# Substitutions in a minibinder against phosphatidylglycerol phospholipase C

The binder covers a patch of helices and adjoining loops on phosphatidylglycerol phospholipase C from Saccharomycetaceae. Isoleucine, valine and phenylalanine side chains give this surface its nonpolar character, with lysines and glutamates set among and around them.

Target sequence: MVEIVGHRAFKARYPENTLLAFEKAYAAGADVIETDLQMTSDGMVVVNHDSDTGRMWDKNLVIGESTWEEVKRLRCKEDGSLAMMTLKEILTWAVCHPGAKLMLDIKFTNEKIIMIKTFVIMLEVKNDLKFWQERITWGLWLLDWYDFGIETGVLKDFKVIVISLSLDIASQFVKRSLTLNDPHYKLFGISVHFVSSWTSQFRLRLLPVLMKNDIKVYLWTVNKPIDFKYLCELPIHGAITDDPIKARKLCDGHTVAKKPTAEKKFVAPSLASVDGLRFHAFIKVYNILCTLLYSKWVHIKLCGWSIAYVIFLFLRTIHFL

Starting minibinder, 63 residues: MTEREYRRQLAELAAKGAPDDRERFEREFLRIYRRSSPRDQRALFANLRDLYKVFMVFFGSKR

This is the structural model for those sequences.
């Protein structure tokens, strides 16, 4: 059974990362609620995907350069009754909702001290470490943050996943976990872009290592029925999706592969179909994007934005991301 | 924060634990601090109390 993870709680139908979205994702039976953490200049941990607030909120602030007093006054453009939530509020919510599990995207644009703050807030809300270890998955982008969490102890016996567009970065986390060889800090999984799972690098090189070592795979962001079909043909542990109701229905109609081998073959669809053209085109887009992220061009600014940022916005618009 | 104030805060935090806990925390803190960016270094100093709480949960002596 594929684990259904509600992206920014329930982004498809409700304002993302709001209390309303959390309540609706839980009521819809999402197995895990994914959310994004940012920290204000004065140390308040808040729930928001972007490092700034201009897209979703009624005033454009840079969260890391703003105080909680400034951020707490923001109201959602789509629904002015909704304010930005704090981490304390979503953790308190989780304590009051039996079985609620959270996947915390710890954005790398923060100061890494956010990991310490997040852990302390968990214990302040409920002084029961095992409760949180059963309910919380840490999503980290940078290997240095994984090391920091191990060195400070905050990740001990927690589920930890790497979040990345790059299979190479995901592999670095896997290698670090296997080299450390400490069951208290074993990487729980990788969380990678759904198109990356279509590549030979994933299917033939990375996936056998993951299965051998019981390291789980999450794919993001999976929304289209055909992409759930591809996901269900691989031993994927979970899907991060904008619509958990739709995702549950689609996944219930598919057989999930239980144990791939290095010789198990995912059959790429034919170029003779619209779905096949899309499949192969998306792989080319994915490969080009990964190449650009490692080139010197990623550092060139265009009207105050990096080339990587401009490409990222485009890919979100076409539903690649 | 001054060296004097840092040492005072650390002494206050360690007063509740075994003598070795303060010294071990200082070694762990300095190791992390030295590898951190200037931004992260400022944040580490500003949150010394929280860091010590975390240290005591996982590494502190049980007395």
């Amino acid at each position: 059974m594929v684990e259904i993870v509600g992206h920014r709680a329930f982004k498809a139908r409700y304002p993302e990362n709001t209390l309303l979205a959390f309540e609706k994702a839980y009521a819809a039976g999402a197995d895990v609620i994914e959310t994004d953490l940012q920290m204000t200049s004065d140390g308040m941990v808040v729930v928001n995907h972007d490092s700034d607030t201009g897209r979703m909120w009624d005033k454009n602030l840079v969260i890391g350069e703003s105080t909680w007093e400034e951020v707490k006054r923001l109201r959602c453009k789509e629904d002015g009754s909704l304010a930005m939530m704090t981490l304390k509020e979503i953790l308190t919510w989780a304590v009051c909702h039996p079985g609620a599990k959270l996947m915390l995207d710890i954005k790398f644009t923060n100061e890494k001290i956010i990991m310490i703050k997040t852990f302390v807030i968990m214990l302040e809300v409920k002084n029961d470490l095992k409760f949180w270890q059963e309910r919380i998955t840490w999503g980290l982008w940078l290997l240095d943050w994984y090391d920091f969490g191990i060195e400070t102890g905050v990740l001990k016996d927690f589920k930890v996943i790497v979040i990345s567009l790059s299979l190479d970065i995901a592999s670095q986390f896997v290698k670090r976990s296997l080299t450390l060889n400490d069951p208290h800090y074993k990487l729980f999984g990788i969380s990678v872009h759904f198109v990356s799972s279509w590549t030979s690098q994933f299917r033939l090189r990375l996936l056998p290592v993951l299965m051998k070592n019981d390291i789980k795979v999450y794919l993001w962001t999976v929304n289209k029925p055909i992409d759930f079909k591809y996901l269900c043909e691989l031993p994927i542990h979970g899907a991060i999706t904008d619509d958990p109701i739709k995702a549950r229905k689609l996944c219930d109609g598919h057989t999930v592969a239980k144990k791939p081998t290095a010789e198990k073959k995912f059959v790429a669809p034919s170029l003779a179909s619209v779905d096949g053209l899309r499949f192969h085109a998306f792989i080319k887009v994915y490969n080009i994007l990964c190449t650009l992220l490692y080139s010197k061009w990623v550092h060139i600014k265009l009207c105050g934005w990096s080339i990587a940022y401009v490409i990222f916005l485009f890919l979100r618009t076409i539903h690649f991301l | 924060m001054t060296e004097r104030e840092y040492r005072r805060q650390l002494a206050e935090l360690a007063a509740k634990g075994a003598p070795d806990d303060r010294e071990r925390f200082e070694r762990e803190f300095l190791r992390i601090y030295r590898r951190s960016s200037p931004r992260d270094q400022r944040a580490l100093f500003a949150n010394l109390r929280d860091l010590y709480k975390v240290f005591m949960v996982f590494f502190g002596s049980k007395r």

Below, residues numbered above 100 are the target's, and all others are the binder's. The binder's third helix makes most of the contact, running from target Glu111 past Ile113 and Lys117 to Phe119, while its second helix reaches target Phe148 and Glu151. All structures and outcomes here are computed, and none has been measured in an experiment. Each design is made from the best design so far and compared with it.

## 1. N47D

Binder Asn47, in the third helix, rests against target Ile113 and hydrogen-bonds to Lys117. Replacing it with aspartate is predicted to be very harmful, and no reliable bound arrangement emerges. Although an acid might seem a natural partner for lysine, the cost of partly burying a charge beside Ile113 probably outweighs the attraction.

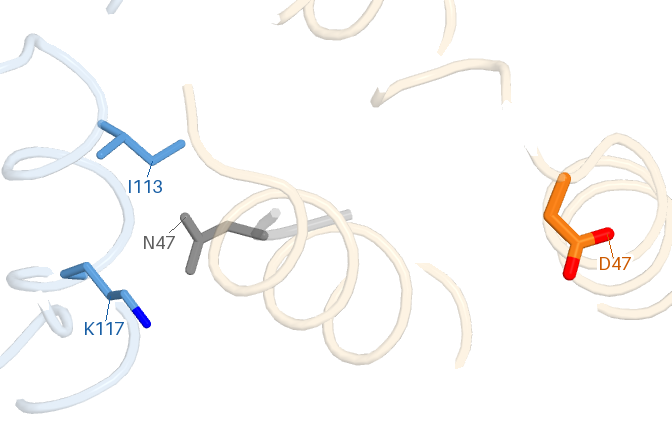
N47D overlaid on the earlier pose, with the old side chain in gray, the new one in orange, and target Ile113 and Lys117 in blue. Dashes in these pictures mark polar contacts in a single prediction; only those that persist from model to model count as bonds in the text.

## 2. D40E/L51Q

In the third helix, Asp40 lies against target Lys112 and hydrogen-bonds to its backbone, while Leu51 touches Ile113 and Ile116. The design ranks far lower and cannot be placed on the target with confidence. A longer acid may miss the backbone bond, or a polar amide may suit the isoleucines poorly.

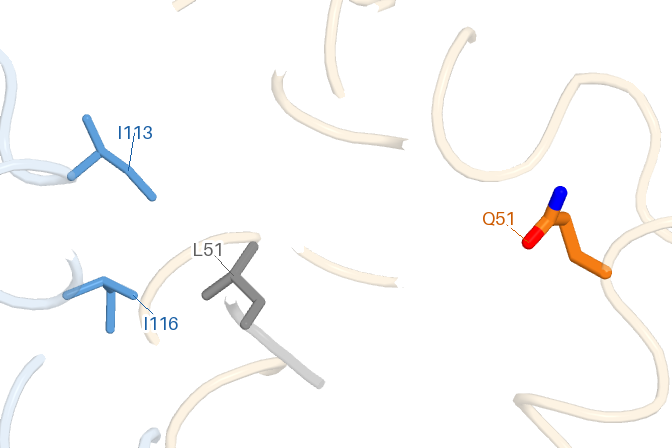
L51Q overlaid on the earlier pose, beside target Ile113 and Ile116.

## 3. L51G

This substitution strips away the side chain that Leu51 sets against target Ile113 and Ile116. It is predicted to diminish binding sharply, leaving the binder's position uncertain. Glycine offers no nonpolar side chain at all and makes the backbone flexible, so it may loosen the main contact helix.

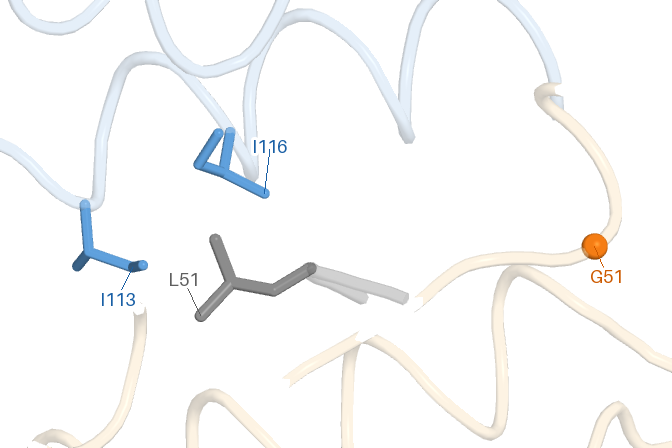
L51G superimposed on the earlier pose, with target Ile113 and Ile116.

## 4. D40R/F59N

Asp40 bonds to the backbone of target Lys112, and Phe59, at the far end of the same helix, covers Thr152 and Gly153. This design is predicted to bind much more weakly, with no dependable pose. Arginine could be repelled by Lys112 and asparagine gives up an aromatic surface, but their effects cannot be separated.

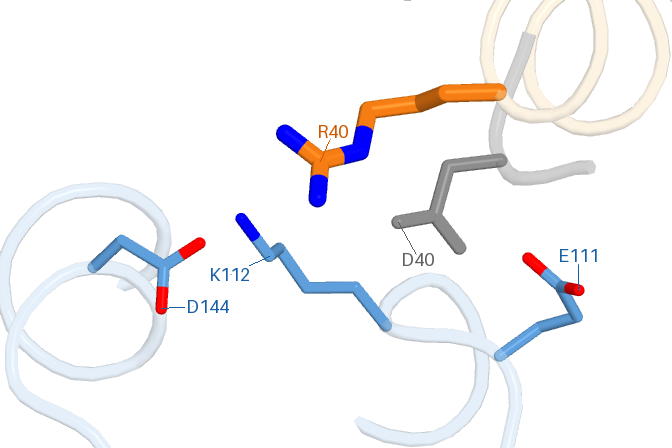
D40R among target Glu111, Lys112 and Asp144.

## 5. L51R/F58W

Leu51 meets the target's isoleucines, while Phe58 sits among Phe119, Leu129, Gly153, Val154 and Lys156. The pair ranks far below the starting design, and the complex is too uncertain to read. Arginine brings charge to a nonpolar spot, and tryptophan may be too bulky for its site; either could be responsible.

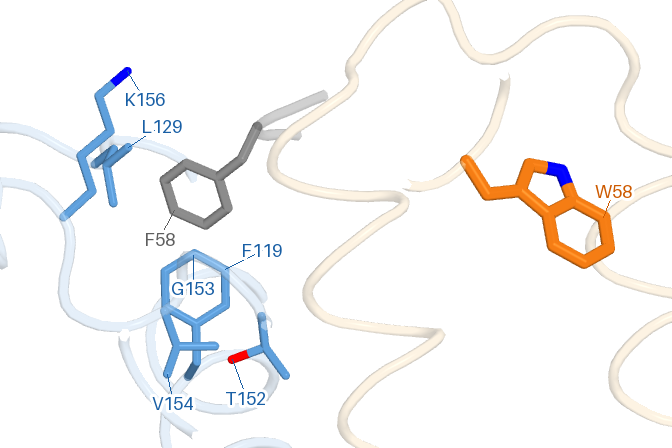
F58W overlaid on the earlier pose, amid target Phe119, Leu129, Thr152, Gly153, Val154 and Lys156.

## 6. I32T/A43V

Ile32 in the second helix leans on target Phe148, and Ala43 in the third fits against Glu111 and Ile113. Together the substitutions are predicted to be strongly harmful. Thr32 only grazes Glu151, Val43 keeps Ile113 alone, and Leu44 also leaves Phe148. Lys53 gains a salt bridge to Glu124, but Asp40 ends up near the like-charged Glu111. The binder appears to shift, perhaps through lost nonpolar contact at 32 or added bulk at 43.

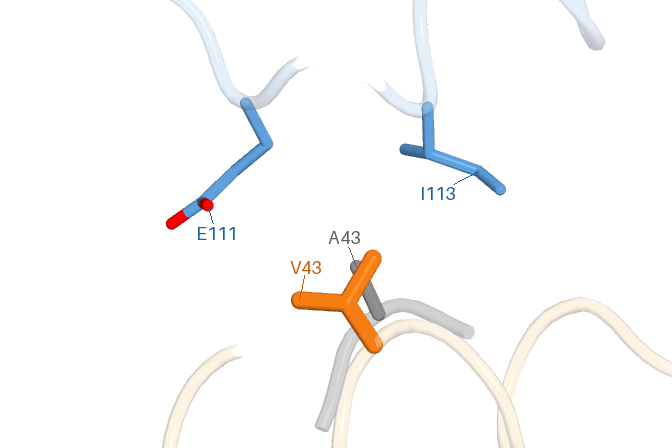
A43V beside target Glu111 and Ile113.

## 7. A43S/L51N

Ala43 and Leu51 both touch target Ile113, and here both become polar. Predicted binding falls steeply, and no trustworthy placement is found. Hydroxyl and amide groups would give up water to face an isoleucine that cannot hydrogen-bond with them, a plausible penalty at either position.

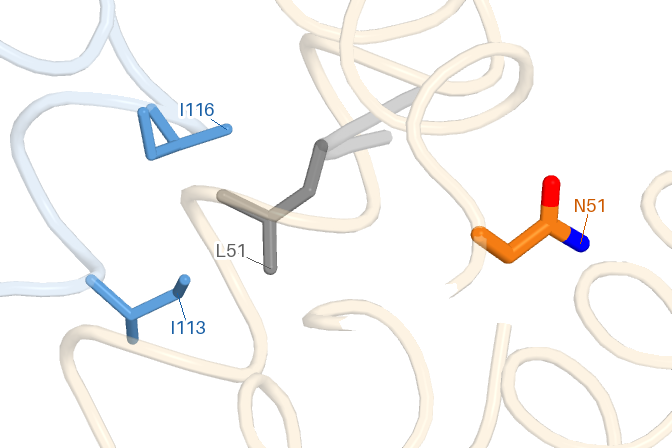
L51N laid over the earlier pose, near target Ile113 and Ile116.

## 8. E28N/N47E

Glu28 in the second helix has no lasting target contact, whereas Asn47 engages Ile113 and Lys117. The design ranks much lower and lacks a credible bound pose. Its resemblance to N47D suggests that an acid at 47 is the trouble, although E28N may contribute.

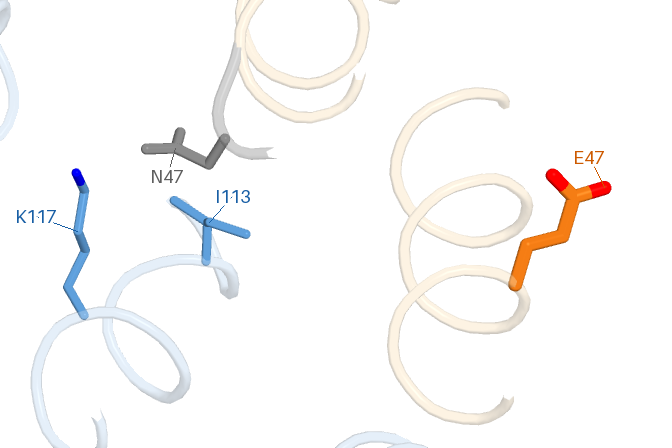
N47E overlaid on the earlier pose, with target Ile113 and Lys117.

## 9. E28A

Glu28, with no consistent partner on the target, now changes alone to alanine. The substitution is predicted to boost binding and is carried forward. Ala28 merely brushes target Glu151, so new contact explains little. Removing a negative charge near that glutamate may help, as may alanine's preference for helices.

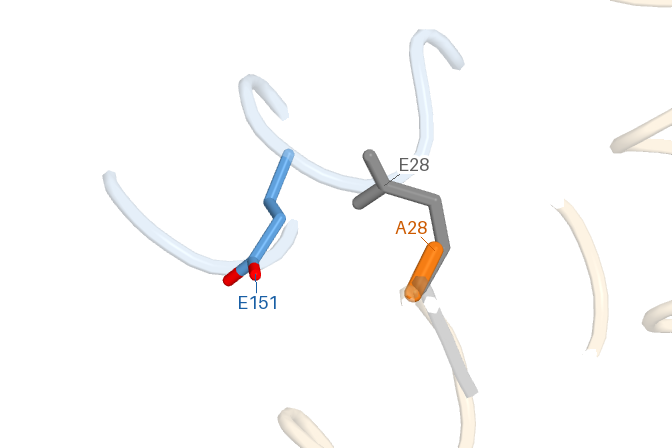
E28A near target Glu151.

## 10. A43Q/D50Y

Ala43 nestles against target Glu111 and Ile113, while Asp50 forms a salt bridge with Lys117 and touches Val120. Compared with the E28A design, this one is predicted to bind far more weakly. Gln43 hydrogen-bonds to Glu111 but leaves Ile113, and Tyr50 lies against Lys117 and Val120 without pairing charges. Arg39 and Asp40 lose their bonds to the target backbone, and Asp40 gains a salt bridge to Lys112 while nearing the like-charged Asp144. Crowding at 43 and the lost charge at 50 are both possible causes.

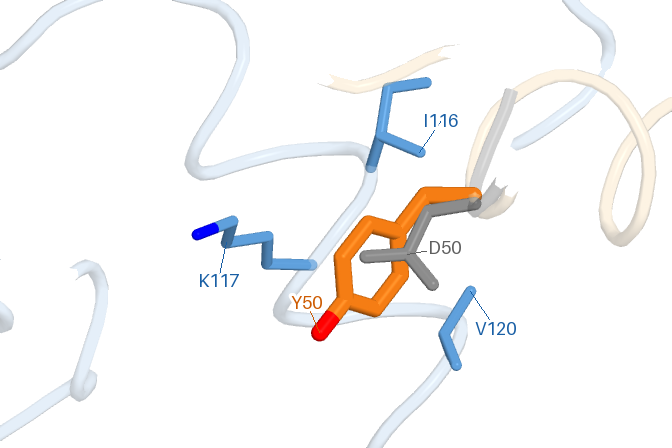
D50Y with target Ile116, Lys117 and Val120.

## 11. F29R/R35Q

In the second helix, Phe29 skims target Thr152 and Arg35 forms a salt bridge with Glu151. The change is predicted to be harmless but brings no gain, so it is not kept. Arg29 finds no regular partner, and Gln35 hardly reaches Glu151. That salt bridge seems dispensable, unless the substitutions offset each other.

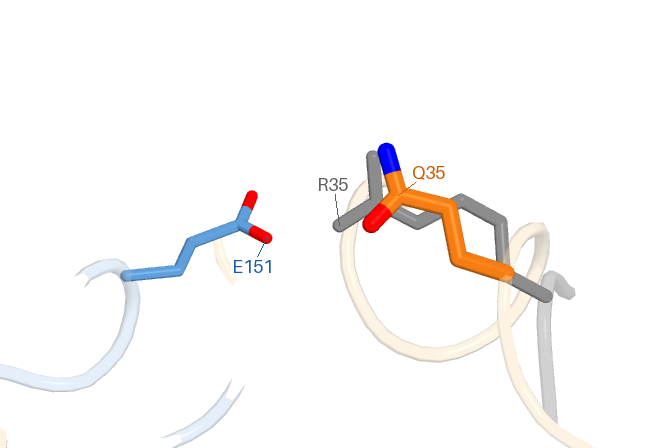
R35Q beside target Glu151.

## 12. E23A/F29Y

Glu23, also in the second helix, makes no persistent target contact, and Phe29 only just reaches Thr152. The design ranks higher, and both substitutions join E28A. Tyr29 now settles against Thr152, Arg35 gains a salt bridge to Asp144, and Ala23 stays out of the interface. The fuller contact may help, or alanine may steady the helix; neither substitution is tested alone.

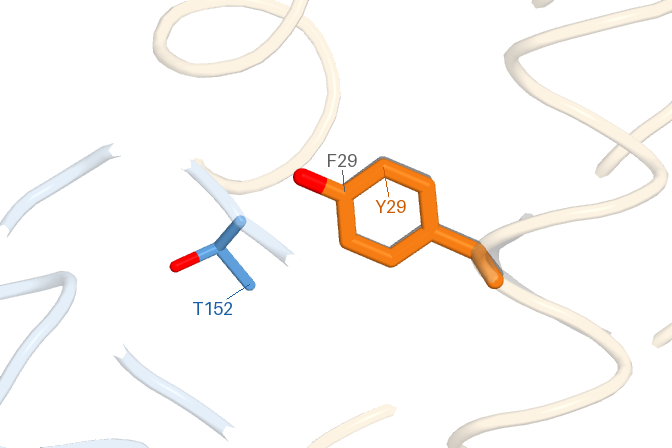
F29Y next to target Thr152.

## 13. R35Y/L44V

Arg35 now pairs with target Asp144 and Glu151, though it sits near the positive Lys112, and Leu44 in the third helix touches Phe148. These substitutions are predicted to diminish binding greatly. Tyr35 makes only glancing contact with Lys112, as does Val44 with Ile113. Since design 11 tolerates losing arginine, the bulky tyrosine or the shorter, branched valine may matter more than the missing charge.

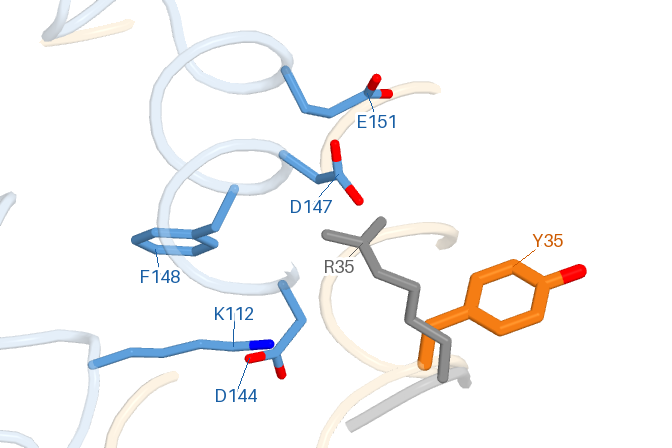
R35Y among target Lys112, Asp144, Asp147, Phe148 and Glu151.

## 14. L51A/F58V

Leu51 contacts target Ile113 and Ile116, and Phe58 occupies the site between Phe119, Leu129 and the Gly153 loop. With both made smaller, the binder is predicted to bind more tightly and becomes the best design so far.

Ala51 scarcely meets Ile116, while Val58 retains Phe119, Gly153 and Lys156. Val57 gains contact with Leu123, and Asp40 forms a salt bridge with Lys112. The links from Arg35 to Asp144, Ser36 to Lys112 and Leu44 to Phe148 disappear. Smaller side chains may let the helix seat differently, though neither can be credited alone. Unlike the earlier replacements at 51, alanine is both nonpolar and helix-favoring.

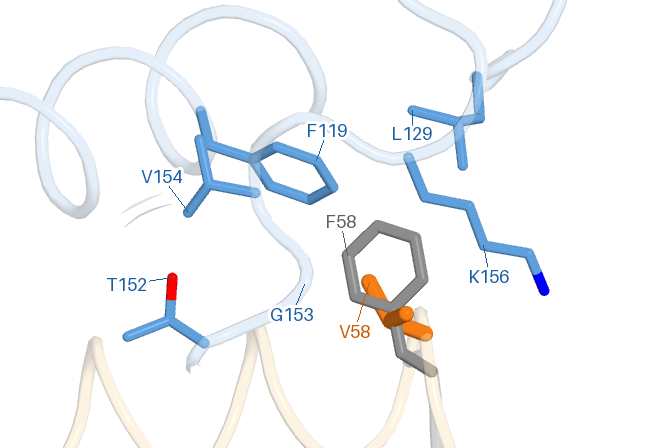
F58V amid target Phe119, Leu129, Thr152, Gly153, Val154 and Lys156.

## 15. Y6Q/A28R

Tyr6 in the first helix has no stable target contact, and Ala28 lightly touches Glu151. This combination ranks far lower. Arg28 hydrogen-bonds to the Glu151 backbone, Ile32 meets Thr152 and Leu44 regains Phe148, but Tyr29 leaves Thr152 and Val54 leaves Ile116. The long arginine may displace the second helix, or losing Tyr6 may disturb the binder's fold.

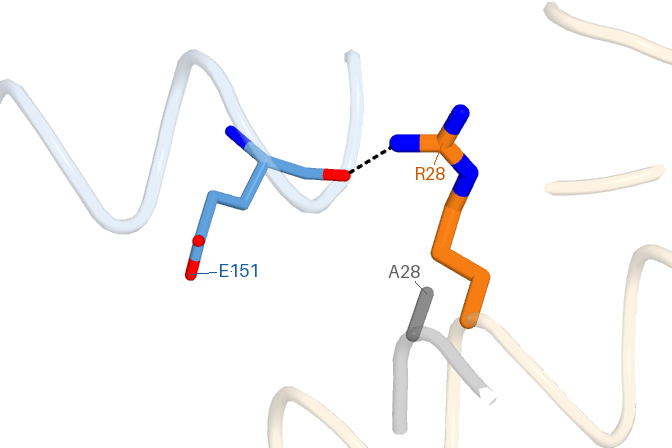
A28R beside target Glu151.

## 16. E3D/Y6Q

Glu3 and Tyr6 both lie in the first helix, outside the interface. Changing them is predicted to be very harmful. Neither new residue engages the target, and Asp40 loses its salt bridge to Lys112, which hardly explains so large a drop. Y6Q is shared with design 15, hinting that tyrosine supports the fold, though it is never changed alone.

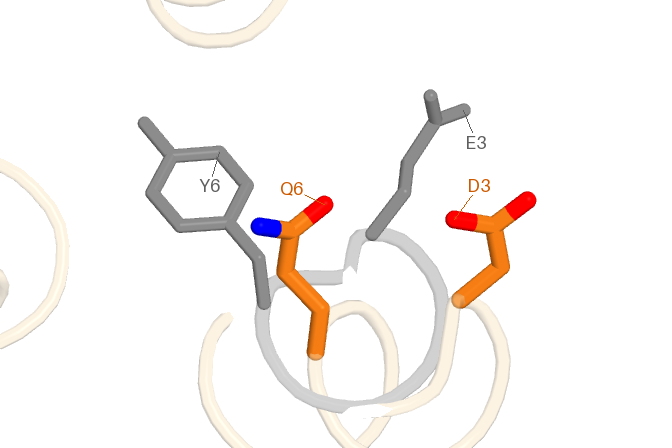
E3D/Y6Q with the old binder laid onto the new pose and no target residue near enough to draw.

## 17. K53R

Lys53 in the third helix has no sustained contact with the target. With arginine there, the ranking is essentially unchanged, and the substitution is not kept. Arg53 does form a salt bridge with target Glu124, but a pair at the rim, probably exposed to water, may be worth little.

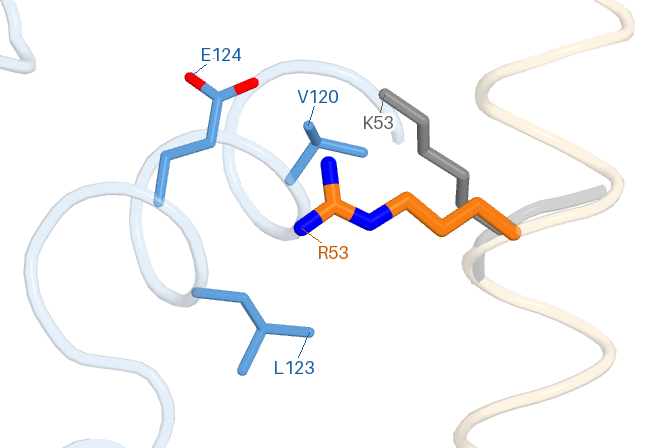
K53R with target Val120, Leu123 and Glu124.

## The final design and what the target favors

The overall best is design 14, carrying E23A/E28A/F29Y/L51A/F58V. It ranks far above the start, and its interface is predicted with confidence.

Final sequence: MTEREYRRQLAELAAKGAPDDRARFERAYLRIYRRSSPRDQRALFANLRDAYKVFMVVFGSKR

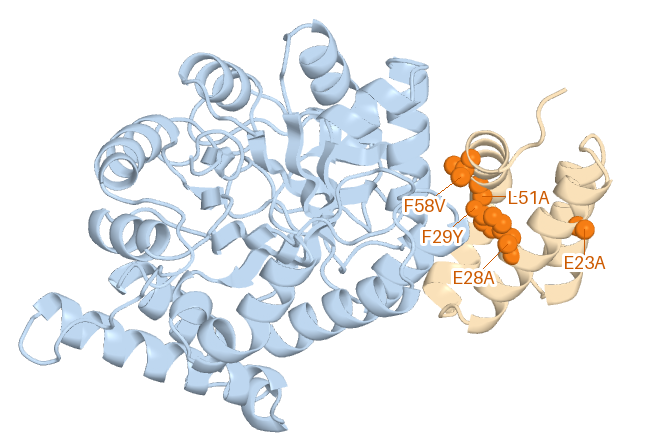
The final complex, with the target in pale blue, the binder in pale orange and side chains that differ from the start as orange spheres.

The predictions favor a contact helix that matches the target's charges at one end and is nonpolar at the other. Binder Arg39 pairs with target Glu111 and Asp40 with Lys112, each also bonding to the target backbone. In the middle, small Ala43 and neutral Asn47 lie against Ile113, while Asn47 and Asp50 hold Lys117. Beyond a small, nonpolar Ala51, the binder's Val54, Val57 and Val58 surround target Phe119, and Phe59 covers Thr152 and Gly153.

On the second helix, the favored arrangement sets nonpolar Ile32 against target Phe148 and aromatic Tyr29 against Thr152, with alanine at 28. Arg31 and Arg35 pair with Glu151, although peripheral salt bridges appear to count for little.

The predictions argue most directly against aspartate at 47 and glycine at 51. Less certainly, because the substitutions come in pairs, they disfavor polar or charged residues at 51, anything larger than alanine at 43, and replacing Asp40 or Tyr6, even though that tyrosine lies outside the interface.